The starting design is an 80-residue minibinder that lays its third strand alongside a strand of its target, a universal stress protein family protein. All structures and effects on binding described here are predicted by computer, not measured in a laboratory.

The target sequence is: MDVLMGLGGSDESIKTLRRTIERTREVDDDLTVAILEKPESKRSQEEMREQAEELLDGTDIDADIVELEGDPGSALVDYAEQGEFDQLVIGGGTLSPMGKIQLGPITEFVLLNAPTTVKLVR

The starting binder is: MVKVKFELYIPSEKDGITRYALLFVLKDETEITIFAKNVYTKLSVEEMIAKGDEILQEILEKDPDITDAEITEVKVIDLR

This is the structural model for those sequences.
């Protein structure tokens, strides 16, 4: 499969990337990491790229890394459409104290608008 | 066996083609996985519901971590 993963700047997003890399190795997928532009993010795009490169350097995966500009949801969906990917992976959502998952507006937009199968991993 | 909630969203219809957003929600003890797929088709809501299991199984064939899943709940959300 050709897999696209949207990477935000949170610790949770980095955990999702690590899990995605592990699964990519197990099933021999092709991975592209799309670094999102989120001005209020914990990490800058350069910091996110460095983290992604560090995680990939510990593996035998030769993944592409791209940096997207503009609205994160729209940019990710547009990139997925242009690239003809088989699957789009995103992290996100939080469990409430009652165990219900709560999706952010970016995640919800991607789930309802992406041209590919979307996998949300928590 | 993983129990799956199938949520079928109907955002729009144009020129006899209906847009469906299919969400398959899989929840086990500690993790939630959601698969989503958008389909443009002339199929009716009833026909799309009937195809849900086939579509889910096609998705899961590419995901080796989920080996046994069954749709146990269906919800239709019409946004037209």
């Amino acid at each position: 499969m050709d897999v696209l993963m949207g990477l935000g700047g949170s610790d949770e997003s980095i955990k999702t990337l690590r899990r995605t890399i592990e699964r990519t190795r197990e099933v021999d997928d092709d991975l592209t990491v799309a670094i999102l532009e989120k001005p209020e993010s914990k990490r800058s795009q350069e910091e996110m790229r460095e983290q992604a490169e560090e995680l990939l350097d510990g593996t035998d995966i030769d993944a592409d890394i791209v940096e997207l500009e503009g609205d994160p949801g729209s940019a990710l969906v547009d990139y997925a459409e242009q690239g003809e990917f088989d699957q789009l992976v995103i992290g996100g959502g939080t469990l409430s104290p009652m165990g219900k998952i709560q999706l952010g507006p970016i995640t919800e937009f991607v789930l309802l608008n992406a041209p590919t199968t979307v996998k949300l991993v928590r | 066996m993983v129990k799956v909630k199938f949520e079928l969203y109907i955002p729009s219809e144009k020129d006899g083609i209906t847009r469906y957003a299919l969400l398959f929600v899989l929840k086990d003890e500690t993790e939630i996985t959601i698969f989503a797929k958008n389909v443009y088709t002339k199929l009716s809501v009833e026909e799309m519901i009937a195809k849900g299991d086939e579509i889910l199984q096609e998705i899961l064939e590419k995901d080796p971590d989920i080996t046994d899943a069954e749709i146990t709940e269906v919800k239709v959300i019409d946004l037209r």

Binder Ile34 and Ala36 form backbone hydrogen bonds with target Leu120 and Val118. Near one end of this pairing, binder Ile32 rests against target Leu95 and Ile101; near the other, binder Arg19 and Asn38 hydrogen-bond to the target stretch from Leu112 to Ala114. Every replacement is made in the binder, and each mutant is compared with the parent sequence, meaning the best design so far.

What happens with I32D+A36K+I59T, where the old residues touch target Leu95 and Ile101, Leu111, and Thr117, respectively? The mutant ranks lower. Binder Asp32 trades its nonpolar contacts for a salt bridge to target Arg122, Lys36 adds hydrogen bonds to the target backbone, and Thr59 only grazes the target. Lost packing may outweigh the polar gains, though no single replacement can be blamed.

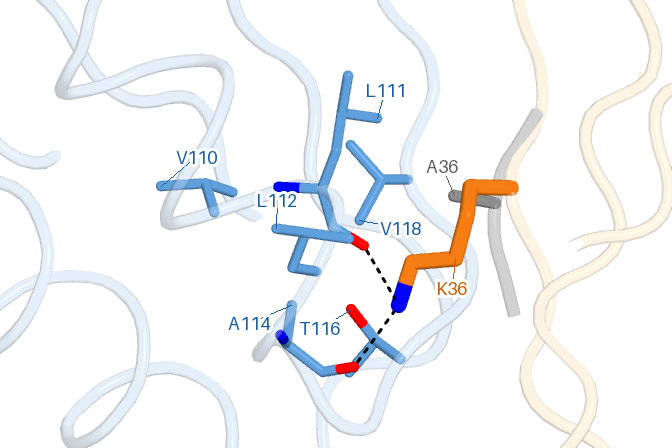
A36K is shown with the old side chain in gray, the new one in orange, and target residues including Leu111, Ala114 and Val118 in blue. Dashes in these pictures mark polar contacts in a single prediction; the text counts only contacts that most of the models share.

How does I32M+A36F+K37R fare, changing two of the same sites and a lysine that brushes target Thr117? It is expected to reduce affinity. Binder Met32 keeps target Leu95 but loses Ile101, while the phenylalanine and arginine find no new partners. The lost contact or the bulk at position 36 could be responsible.

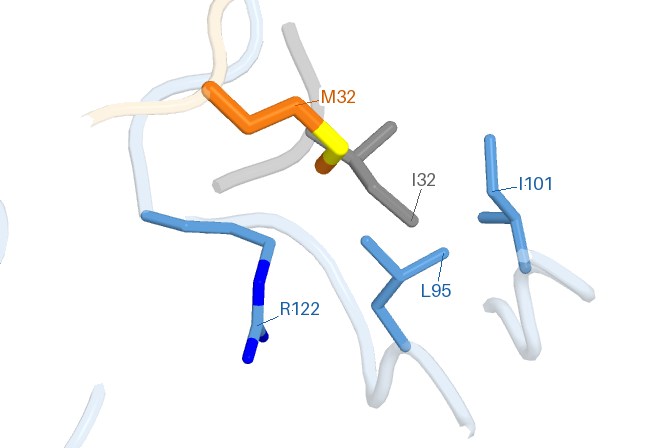
I32M is shown with target Leu95, Ile101 and Arg122.

Does T72V matter, in a loop with no lasting target contact? Predicted binding is essentially unchanged, and the parent sequence stays. The valine is also away from the interface, although binder Ile34 picks up target Ile101.

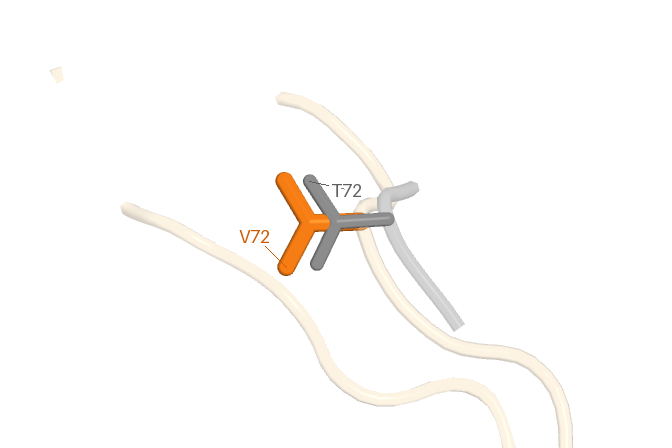
T72V is shown with no target residue near enough to draw.

What does A36V do to the alanine's contact with target Leu111? It is predicted to diminish binding. Valine keeps that contact and the backbone bond to target Val118, so the contacts do not explain the loss. Possibly the paired strands leave little room for more than a methyl group.

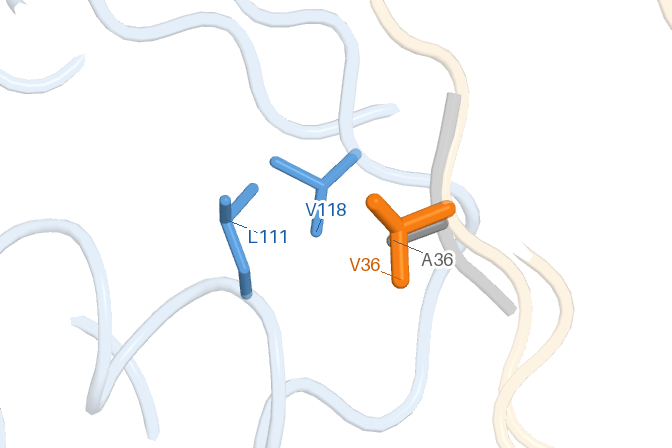
A36V is shown with target Leu111 and Val118.

What about I32R+T33V, where the isoleucine meets target Leu95 and Ile101 and the threonine meets target Lys119? The mutant ranks about level and is not kept. Those contacts all survive, and binder Arg32 adds a backbone bond to target Arg122. Arginine's long carbon stem can probably stand in for isoleucine.

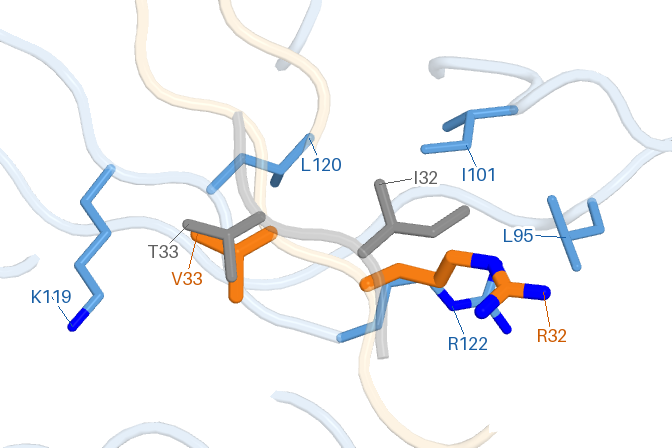
I32R+T33V is shown with target Leu95, Ile101, Lys119 and Arg122.

How does I32R+N38S compare, when it also replaces the asparagine bonded to the backbone of target Ala114? Expected affinity hardly moves. This time binder Arg32 only skims target Leu120 and Arg122, while the serine bonds to the backbone of target Leu112, perhaps offsetting the lost hydrogen bond.

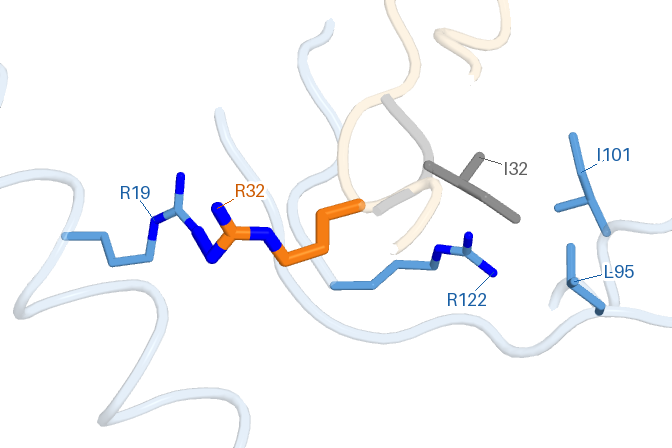
I32R is shown with the target's Arg19, Leu95, Ile101 and Arg122.

What follows from V2I+I32E, which alters a valine outside the interface and the isoleucine on target Leu95 and Ile101? The ranking is much the same. Binder Glu32 lies against target Ile101 and Arg122 and pairs with the latter's backbone, which may make up for leaving Leu95.

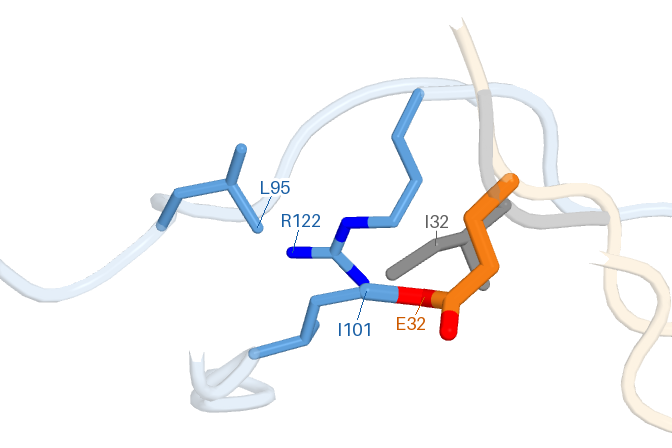
I32E is shown with target Leu95, Ile101 and Arg122.

And F6M+R19N+I32Q, changing a noncontacting phenylalanine, the arginine bonded to target Leu112 and Asn113, and that same isoleucine? Predicted binding holds steady, so the starting design remains the parent sequence. Of the new residues only Gln32 holds a contact, with target Ile101. The hydrogen bonds of binder Arg19 seem dispensable here.

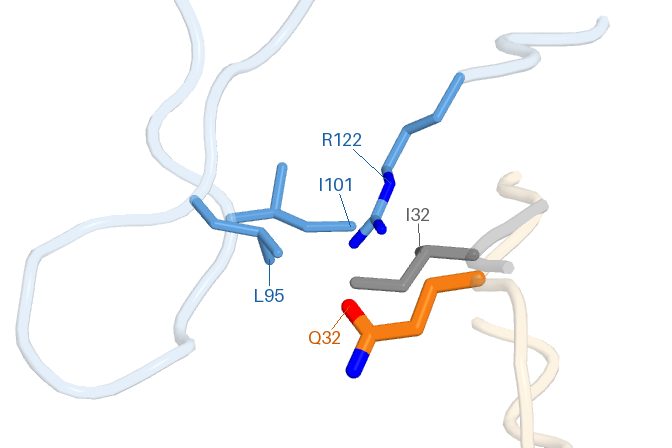
I32Q is shown with target Leu95, Ile101 and Arg122.

What comes of E31N+I32Y, replacing a glutamate salt-bridged to the target's Arg19 and the isoleucine on target Leu95 and Ile101? The pair is expected to enhance affinity and is carried forward. Binder Tyr32 hydrogen-bonds to the backbone of target Gly92, Gly93 and Thr94, nestles among Gly93, Leu95, Ile101, Leu120 and Arg122, and pairs with the Arg122 backbone. Binder Asn31 makes only glancing contact, so the likelier cause is tyrosine, whose ring can cover nonpolar surface while its hydroxyl reaches backbone groups.

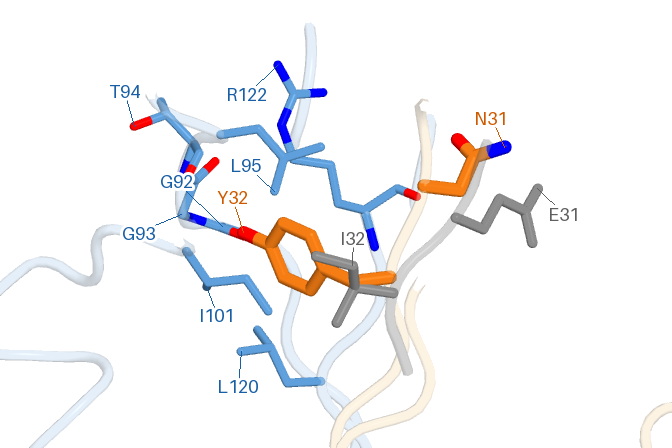
E31N+I32Y is shown with target Gly92 through Leu95, Ile101, Leu120 and Arg122.

Does K37H change anything where lysine brushes target Thr117? The mutant ranks alongside the parent sequence and is set aside. Histidine touches just as lightly, suggesting a peripheral site, though binder Asn38 gains a bond to the backbone of target Leu111.

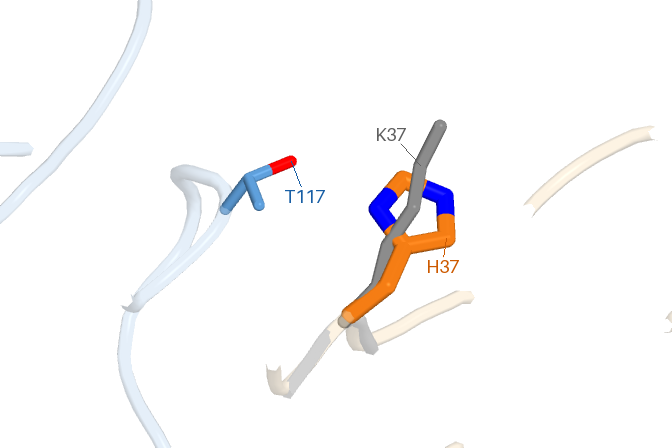
K37H is shown with target Thr117.

What does L23W do on the second strand, where leucine scarcely reaches target Leu111 and Leu112? It is predicted to boost binding and joins the parent sequence. Binder Trp23 presses against both leucines and also target Leu103. The broad ring probably buries a hydrophobic patch that leucine is too short to cover.

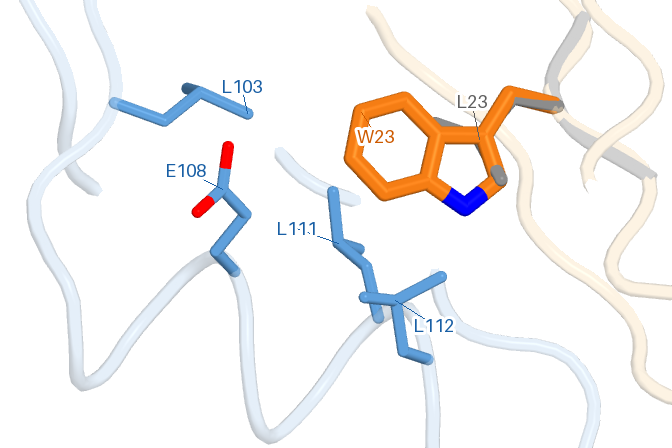
L23W is shown with target Leu103, Glu108, Leu111 and Leu112.

What if Y32I restores isoleucine in place of the tyrosine bonded to target Gly92 through Thr94? This is expected to reduce affinity. Isoleucine still meets target Leu95, Ile101 and Arg122, but those hydrogen bonds vanish, along with packing against target Gly93 and Leu120. Because binder Asn31 stays, this mutant isolates a contribution from the tyrosine.

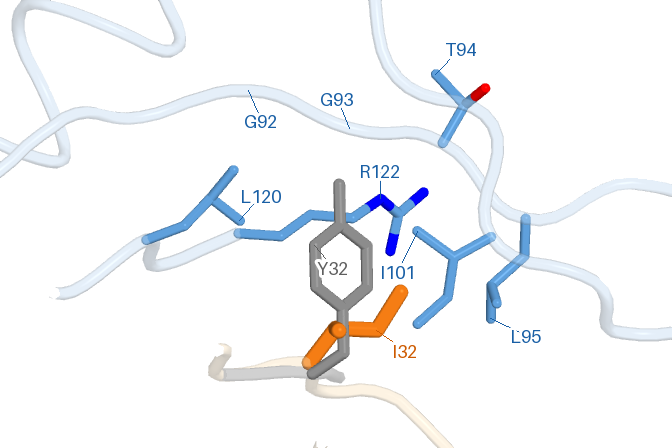
Y32I is shown with target Gly92 through Leu95, Ile101, Leu120 and Arg122.

How does A36S+D63A turn out, given alanine's contact with target Leu111 and aspartate's salt bridge to target Lys119? It ranks lower. Binder Ser36 keeps the alanine's contacts, whereas Ala63 loses hold of the target. The missing charge pair is a plausible cause, but a hydroxyl beside a leucine may also cost something.

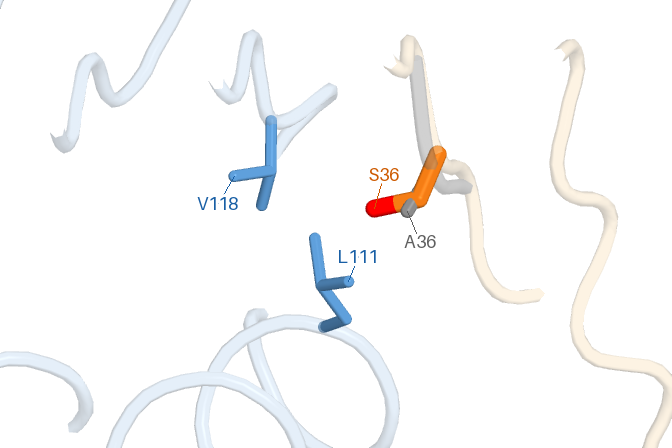
A36S is shown with target Leu111 and Val118.

What about P11V+A21S+D28E, where only the alanine touches the target, faintly, at Leu112? The mutant ranks higher and becomes the parent sequence. Binder Ser21 grazes target Leu111 and Leu112, binder Glu28 grazes target Leu95, and the valine has no lasting contact. Such light touches do not explain the gain, and no one replacement can take the credit.

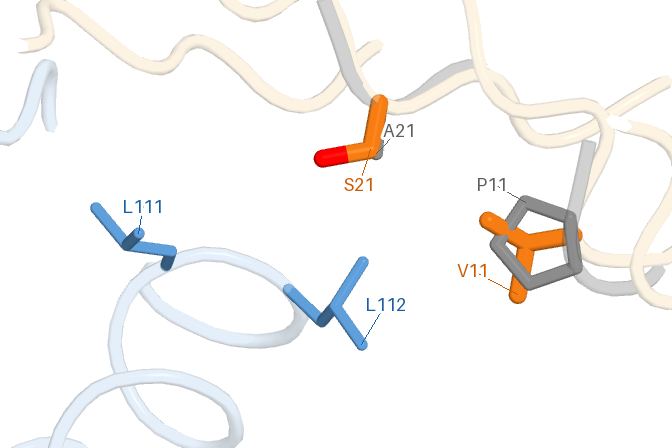
P11V+A21S is shown with target Leu111 and Leu112.

What does S21L+Y32Q do, replacing that lightly touching serine and the tyrosine bonded to target Gly92 and Thr94? It is predicted to diminish binding sharply. Binder Gln32 retains only target Ile101. Binder Leu21 still just skims target Leu111 and Leu112, while binder Trp23 loses both. Both aromatic sites appear to suffer, perhaps because the new leucine crowds the tryptophan while glutamine underfills the tyrosine's place.

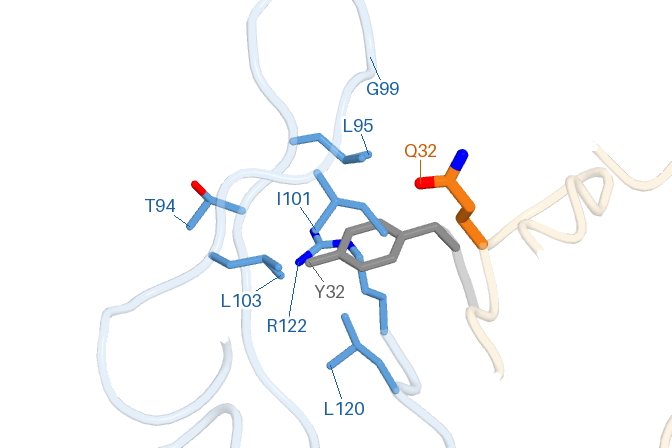
Y32Q is shown with target Thr94, Leu95, Ile101, Leu120 and Arg122.

How do the same two sites respond to S21E+Y32W? This mutant ranks far lower. Binder Trp32 lies against target Leu95, Ile101 and Arg122 without tyrosine's bonds to Gly92 and Thr94. Binder Glu21 settles on target Leu112, which binder Trp23 gives up. A charge against this nonpolar patch probably adds to the cost of the missing bonds.

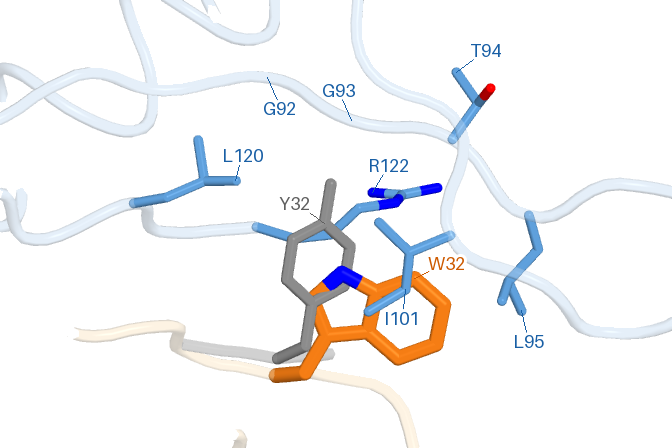
Y32W is shown with target Gly92 through Leu95, Ile101 and Arg122.

What results from S21L+W23I+N38S, changing the serine, the tryptophan on target Leu103, Leu111 and Leu112, and the asparagine bonded to target Leu111 and Ala114? It is expected to reduce affinity greatly. Binder Leu21 reaches target Leu112, but binder Ile23 has no lasting contact and Ser38 loses the hydrogen bonds. Uncovering the leucine patch is a likely part of the loss.

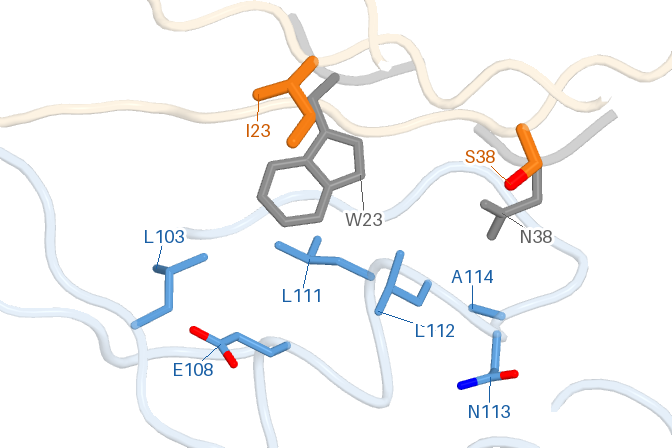
W23I+N38S is shown with target Leu103, Leu111, Leu112 and Ala114.

Where does S21V+Y32W land, again replacing the serine near target Leu112 and the tyrosine bonded to target Gly92 and Thr94? It ranks lower. Valine contacts target Leu112, and binder Trp32 bonds to target Gly92 but not Thr94, while binder Asn38 loses its bonds to the target backbone. The drop is milder than with S21E+Y32W, suggesting that valine suits this nonpolar spot better than glutamate.

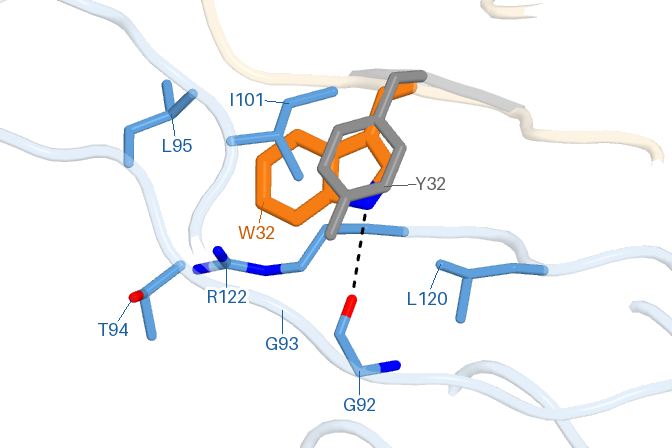
Y32W is shown with target Gly92, Thr94, Leu95, Ile101 and Leu120.

What does F35Y do where phenylalanine leans on target Lys119? Predicted affinity stays about the same, and the replacement is not kept. Tyrosine makes the same contact, so its added hydroxyl seems to have little to do here.

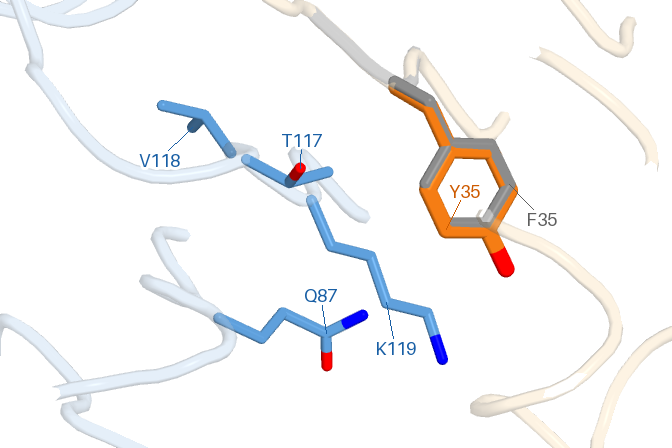
F35Y is shown with target Gln87, Thr117, Val118 and Lys119.

The best design overall carries P11V+A21S+L23W+D28E+E31N+I32Y. It ranks far higher than the start, and its interface is predicted with confidence.

Its sequence is: MVKVKFELYIVSEKDGITRYSLWFVLKEETNYTIFAKNVYTKLSVEEMIAKGDEILQEILEKDPDITDAEITEVKVIDLR

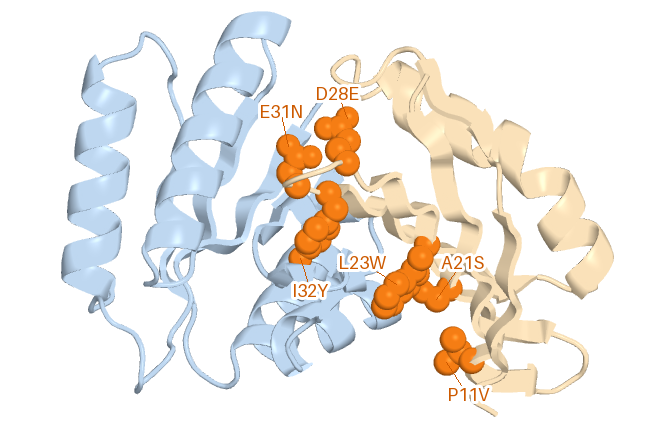
The final complex is shown with the target in pale blue, the binder in pale orange, and side chains that differ from the start as orange spheres.

Against this target, the predictions favor a binder strand paired with the backbone of target Val118, Leu120 and Arg122, supported by two aromatic side chains. At binder position 32 they favor tyrosine, which both packs beside target Leu95 and Ile101 and hydrogen-bonds to the backbone of Gly92 and Thr94. At binder position 23 they favor tryptophan, large enough to span target Leu103, Leu111 and Leu112.

Small residues appear best at binder positions 36 and 21, alanine and serine respectively. The predictions also support keeping binder Asp63, which in the final design pairs with target Arg23 and Lys119, although the evidence for positions 21 and 63 comes only from combined replacements. Binder positions 35 and 37 tolerate the single replacements tried there. The changes to avoid are enlarging position 36, putting bulk or negative charge at position 21, and giving up either the binder's Tyr32 or its Trp23.